# Nanobody variants against thiamine-phosphate synthase

The target was thiamine-phosphate synthase from Verrucomicrobiota.

Target sequence: MKKFNLHLYLVTDEASKCRLSLLETVRKAADGGVTIVQYRSTNPDAGTCYREALPIRDFLASRGIPFIVNNRIDLALALEADGVHIGQRDLPVPSVRAMIGPDKILGLSVSNKEQLRAVDASLVDYLGMGPVFPTISKLNAPPVLGVEGFAALASQSPLPVVAIGGLDAERARQVRATGTASGIAVVSAICGAENPETAARALA

Starting nanobody, numbered sequentially along the chain: QLQLVESGGGLVQAGGSMRLSCAASRNLINYHSGWHRQAPGKQRELVAKIHGSVTYYADSVKGRFTISRDNTKNTVYLQMNSLKVEDTAVYYCAANEVNWALLYWGQGTQVTVSS

Modelled complex:
Amino acid sequence: MKKFNLHLYLVTDEASKCRLSLLETVRKAADGGVTIVQYRSTNPDAGTCYREALPIRDFLASRGIPFIVNNRIDLALALEADGVHIGQRDLPVPSVRAMIGPDKILGLSVSNKEQLRAVDASLVDYLGMGPVFPTISKLNAPPVLGVEGFAALASQSPLPVVAIGGLDAERARQVRATGTASGIAVVSAICGAENPETAARALA
Amino acid sequence: QLQLVESGGGLVQAGGSMRLSCAASRNLINYHSGWHRQAPGKQRELVAKIHGSVTYYADSVKGRFTISRDNTKNTVYLQMNSLKVEDTAVYYCAANEVNWALLYWGQGTQVTVSS
């Protein structure tokens, strides 16, 4: 049974964009109330990503916090991740579910009604919806939804929804107030913060 | 864990009405709750959803179906009016606790609309 808390979802940035080491950033963010962490990297060198992510995976396991890997199924399997998160340009959902098995967490990014309509809720555990606000944290981002557009889309979702894109403490409050999201996800708001623990508390 | 049990399904003539009930093993105040349906050979689709005072309805049922909740009975209802043959499906109750990514499902109840 896949029960996990989406309330505050950290998506890691590149280590070079964090004020602390990536591991220490994750540790402090967990102390601040992060409930789930996704490892995300644009580095094509799988060996480097594996060595970087492994201590993060071990730390999260010790705290009972789910460890999710973005895009790369092979890396997720090698790290024994708790799940994967995929986008619209990744492998098809049925294929990914077959590769990771019935018990691993599978998240899917959707950004419009057409993508939402295509979701098979029997194969996917949660949806990431965004970008809610303008962001530079993800290349080739879809059009911005805004808070009203997010709420309209999320209200139609057959699955729990995490809001992402351009969120800070004030914007997160606006999204939570809609009553349509199960959680919010951030990258730079925590990873770029002087104190990731304090930043996470403000977002919780 | 949350258990959901549907009842109220059966055979109904087109143009008729039917009320489905979903009894929950605990209070649903902190849950997003809803009804989905699956016709033979089709994907399961969301029909209606409720959390607090916020409701959603699929376009195909707007104005005909009403979702409601009785927190004192831990029950979610789907009032279905002006039924059409195309509403024939297995109807499933579903719920997830706010902030949590575990979706609980009932076993489903068959609704058959005859012409």

All structures and outcomes here were computed, and none was tested by experiment.

## 1. L103F

The CDR3 mutation L103F ranked worse than the starting design, which remained the reference. Leu103 had only grazed the target's Pro158 and Leu159, and with phenylalanine the complex could not be modelled reliably. The aromatic ring may have been too bulky to sit beside this target loop.

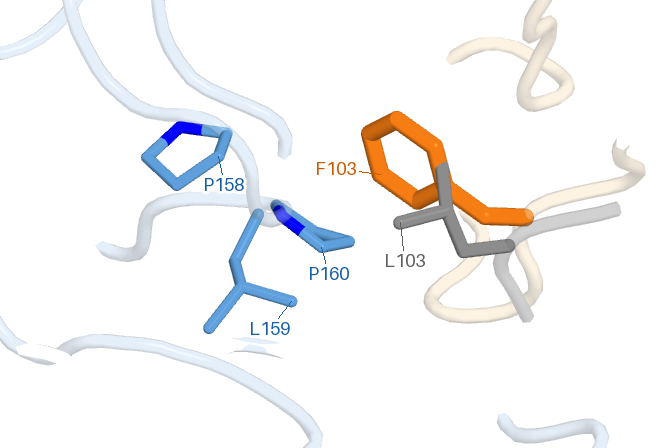
L103F near target Pro158, Leu159 and Pro160, with the old side chain gray, the new one orange and target residues blue. These views use one predicted model apiece and draw its polar contacts as dashes; the text goes by what most predictions agree on, which may be fewer bonds.

## 2. N99V

N99V, also in CDR3, was a large predicted loss. Asn99 had made a backbone-to-backbone hydrogen bond with target Leu6, and had both touched and hydrogen-bonded to target His7. The variant had no dependable placement on the target. Valine's side chain cannot form hydrogen bonds, which suggests that this site needed a polar group.

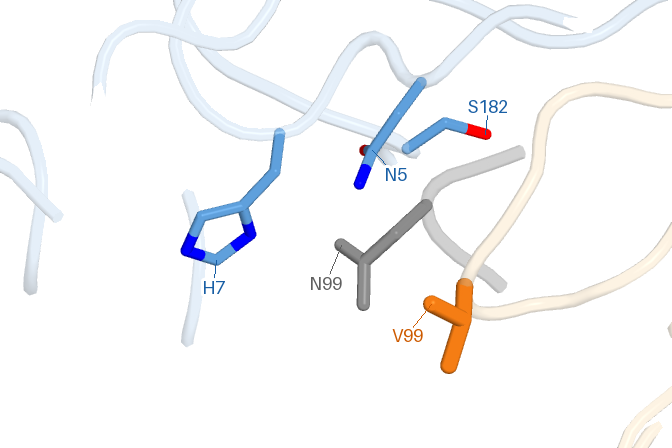
N99V beside target Asn5, His7 and Ser182.

## 3. L103I

L103I came out ahead in the prediction and became the reference. Where leucine had made marginal contact, Ile103 rested against target Leu159 and Pro160, although the binder's Asn96 lost its packing against that proline. The two side chains are equal in size, so branching closer to the backbone probably gave a better fit to this nonpolar patch.

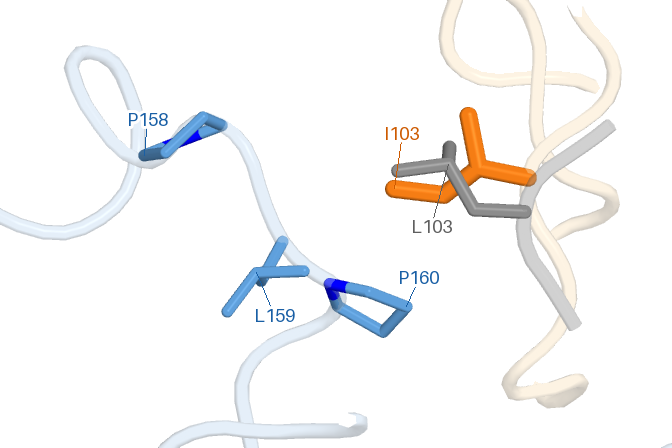
L103I with target Pro158, Leu159 and Pro160.

## 4. N96L

The predicted effect of N96L in CDR3 was strongly negative. Asn96 had lightly touched target Pro160 and Ser182. Leucine made fuller contact with Pro160, and the binder's His32 gained contact with target Thr180, so the contacts alone did not explain the loss. Position 96 may have required a small polar residue.

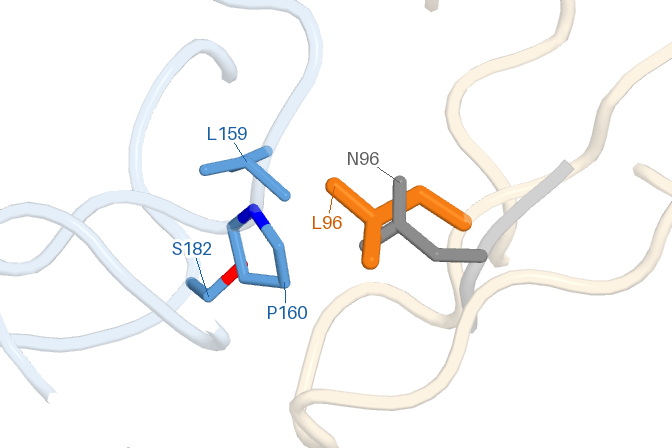
N96L near target Leu159, Pro160 and Ser182.

## 5. N96E

N96E ranked far worse than the reference. Asparagine had sat just within reach of target Pro160 and Ser182, whereas glutamate gave no reliable complex. Leucine and glutamate differ sharply in polarity but are both larger than asparagine, so limited room was a plausible common cause.

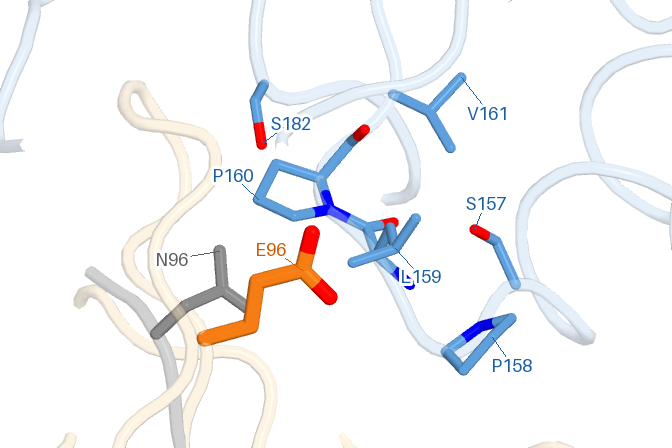
N96E laid onto the reference pose, with target Ser157 through Val161 and Ser182.

## 6. Y56T

In CDR2, Y56T was predicted to weaken binding greatly. Tyr56 had lain against Ser155 and Gln156 in a target helix, while threonine reached only Ser155. The short side chain apparently could not replace the broad surface that the ring offered the helix.

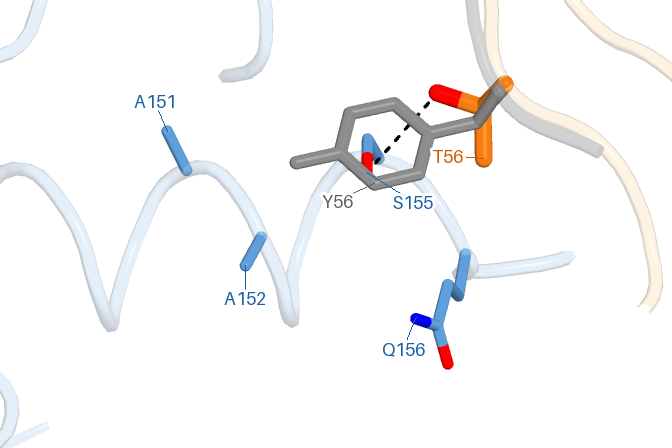
Y56T beside target Ala151, Ala152, Ser155 and Gln156.

## 7. K49W and I103P

Together, K49W in CDR2 and I103P in CDR3 came out far behind in the prediction. Lys49 had hydrogen-bonded to the backbone of target Ala154, Ser155 and Ser157, and Ile103 had contacted target Leu159 and Pro160. The variant could not be placed with confidence.

A lysine amine suits the exposed carbonyls at a helix end in a way that tryptophan cannot copy, and proline could have distorted CDR3. Either mutation, or both, might have caused the loss.

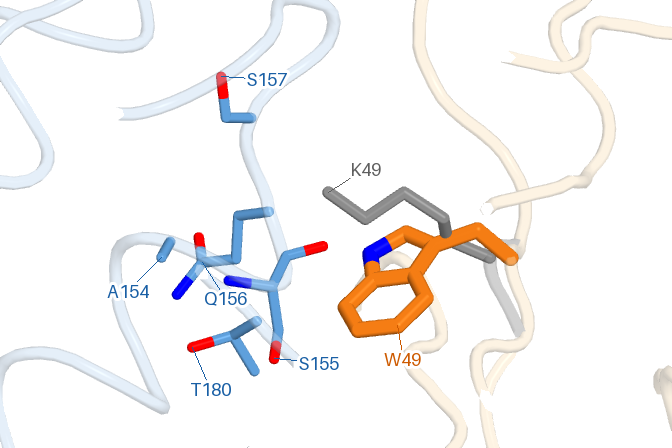
K49W superimposed on the reference pose, with target Ala154 through Ser157 and Thr180.

## 8. A101F

A101F in CDR3 produced a large predicted loss. Ala101 had paired its backbone with that of target Phe4 while nestling among nonpolar target residues, including Phe4 and Leu6. No trustworthy arrangement emerged with phenylalanine. A space suited to a methyl group probably could not hold a ring without disrupting the backbone pairing.

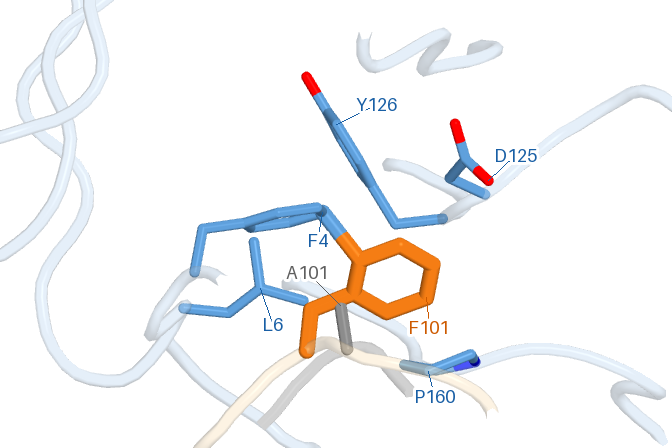
A101F among target Phe4, Leu6, Asp125, Tyr126 and Pro160.

## 9. E97Y

The CDR3 variant E97Y ranked worse. Glu97 had only brushed target Lys3 in the reference, though the two had formed a salt bridge in the starting design. Tyrosine made no consistent contact with the target. Removing a negative charge near the lysine likely cost some electrostatic attraction.

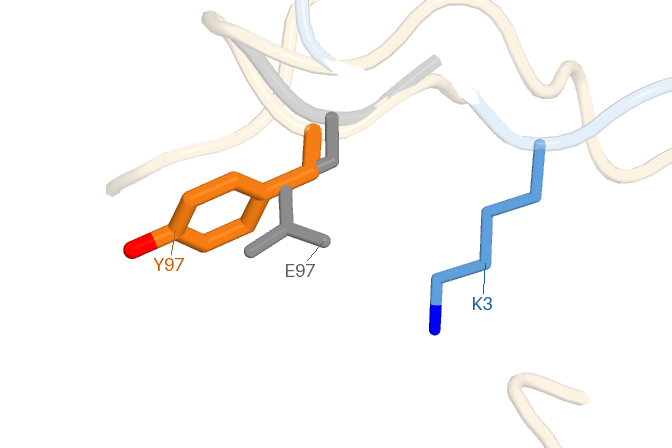
E97Y next to target Lys3.

## 10. L102G

L102G in CDR3 was predicted to strengthen binding and joined L103I in the reference. Leu102 had leaned on target Met1 and Lys3, whereas glycine only skimmed Met1, Lys2 and Pro160. Elsewhere, the binder's Asn99 gained a backbone-to-backbone hydrogen bond with target His7, and its Tyr104 gained a hydrogen bond to target Lys3. Less bulk or more flexibility may have let CDR3 settle along the target's N-terminal segment.

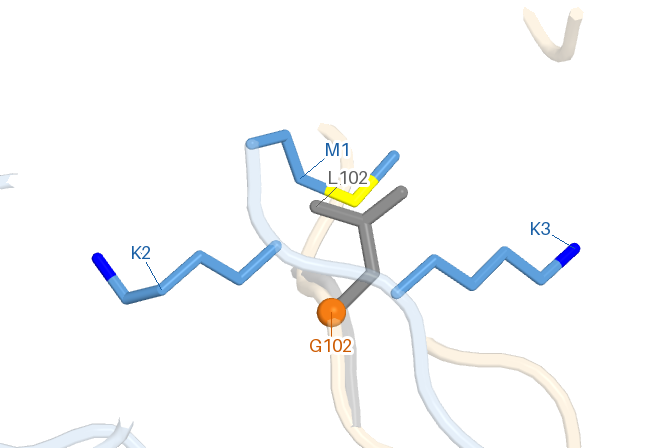
L102G with target Met1, Lys2 and Lys3.

## 11. T55I and N99H

Combining T55I in CDR2 with N99H in CDR3 had a positive predicted effect, and both were carried forward. Neither residue at position 55 made steady target contact. His99 kept the backbone pairing with target Leu6 and the hydrogen bond and packing with target His7. It lost the backbone pairing with His7 but added a hydrogen bond to the backbone of target Ser182.

The binder's His32 also exchanged a hydrogen bond to the backbone of target Gly179 for contact with Thr180. The direct contact changes lay at position 99 rather than 55, but neither mutation was tested alone.

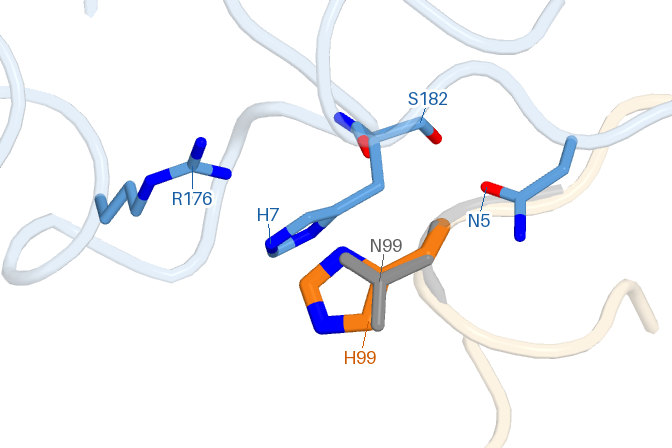
N99H near target Asn5, His7, Arg176 and Ser182.

## 12. H32N

H32N in CDR1 came out behind in the prediction. His32 had rested on target Thr180, while asparagine found no lasting contact. The binder's His51 picked up contact with Thr180, but its Tyr104 lost the hydrogen bond to target Lys3. Asparagine may have been too short to reach the target loop around Thr180.

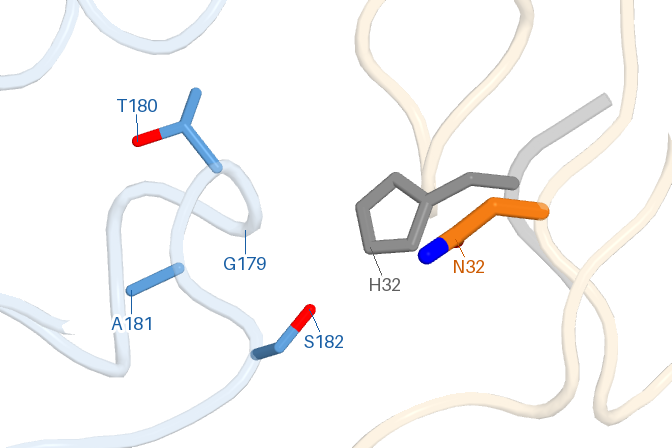
H32N beside target Gly179, Thr180, Ala181 and Ser182.

## 13. H99Q

H99Q ranked about level with the reference, so histidine stayed. Glutamine gave up histidine's hydrogen bonds to target His7 and the Ser182 backbone, but paired its backbone with both Leu6 and His7 and still lay against His7.

The binder's Leu46 and Asn96 gained contact with target Gln156 and Pro160, respectively, and its His32 moved from target Thr180 back to the Gly179 backbone. These changes seemed to balance, consistent with position 99 accepting several polar residues.

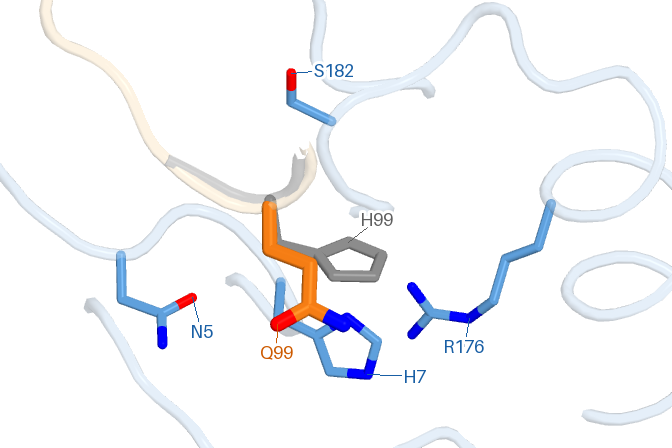
H99Q with target Asn5, His7, Arg176 and Ser182.

## 14. H51Q

H51Q in CDR2 was a predicted gain and entered the reference. His51 had hydrogen-bonded to the backbone of target Gly179, whereas Gln51 bonded to the backbone of Thr180 and lay against that residue. The binder's His32 shifted from Thr180 to a hydrogen bond with the Gly179 backbone, and its Val54 gained contact with Thr180. The flexible amide perhaps allowed CDR1 and CDR2 to share this loop more effectively.

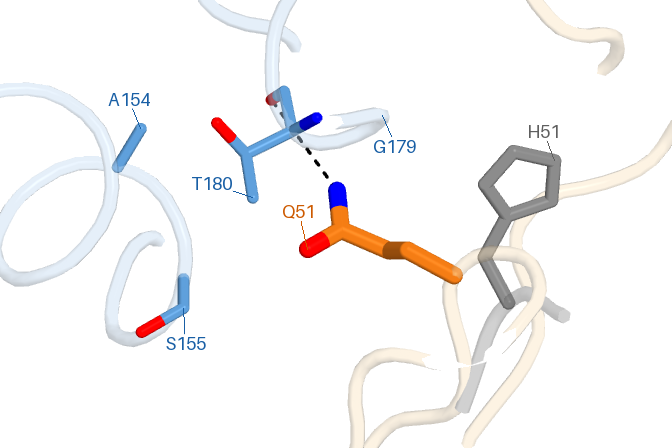
H51Q near target Ala154, Ser155, Gly179 and Thr180.

## 15. I103R

I103R was predicted to weaken binding severely. In this reference, Ile103 had made only light contact with target Met1, Pro158, Leu159 and Pro160. Arginine added a hydrogen bond to the Pro158 backbone, but the binder's framework His36 lost contact with Pro158, and its His32 lost the bond to target Gly179. A long, charged side chain probably fitted this nonpolar patch poorly and disturbed the wider interface.

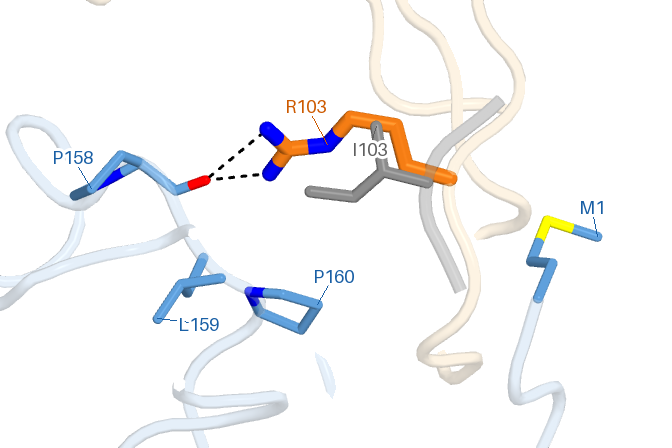
I103R among target Met1, Pro158, Leu159 and Pro160.

## 16. H32Y and H99N

The variant carrying H32Y and H99N ranked worse, and neither mutation was kept. Tyr32 retained the hydrogen bond to the backbone of target Gly179 and added one to that of Ala181. Asn99 preserved the contacts with target Leu6 and His7 but lacked the bond to Ser182. Gln99 had also lacked that bond without falling behind, so its absence was not a sufficient explanation, and the loss could not be assigned to either mutation.

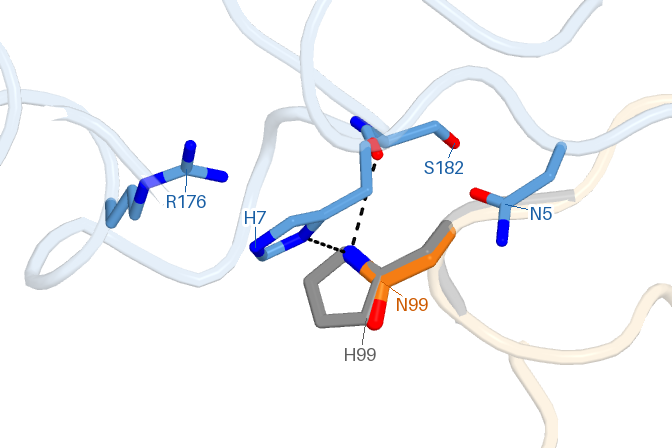
H99N beside target Asn5, His7, Arg176 and Ser182.

## The best design and what the predictions favored

Variant 14 was the best overall, carrying H51Q, T55I, N99H, L102G and L103I. It ranked far better than the start, and its interface was predicted with confidence.

Final sequence: QLQLVESGGGLVQAGGSMRLSCAASRNLINYHSGWHRQAPGKQRELVAKIQGSVIYYADSVKGRFTISRDNTKNTVYLQMNSLKVEDTAVYYCAANEVHWAGIYWGQGTQVTVSS

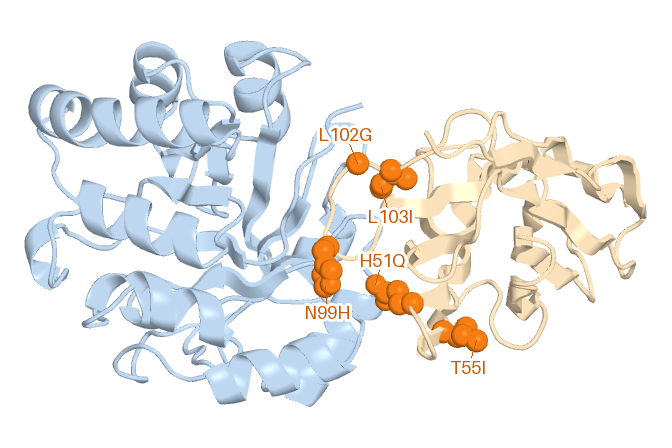
The final complex, with the target pale blue, the binder pale orange and side chains that differ from the start as orange spheres.

The predictions favored a CDR3 running along the target's N-terminal segment, with binder positions 99 and 101 pairing with the backbones of target Leu6 and Phe4. The preferred residues were a polar histidine or glutamine at 99, a small alanine at 101, glycine at 102, a compact nonpolar isoleucine at 103 and asparagine at 96. The binder's acidic Glu97 and aromatic Trp100 and Tyr104 all engaged target Lys3, though the aromatic pair was never varied.

At the target helix around Ser155, the favored binder offered Lys49 for hydrogen bonds to the backbone and Tyr56 for broad packing, while framework His36 and Leu46 covered nearby target Pro158. Target Gly179 and Thr180 were best met by binder residues able to hydrogen-bond to their backbone, His32 and Gln51, supported by Val54.

The predictions argued against larger side chains at binder positions 96 and 101, valine at 99, phenylalanine or arginine at 103, shorter residues at 32 and 56, and tyrosine in place of the acid at 97. An added contact did not by itself mean a predicted gain, as N96L and I103R showed.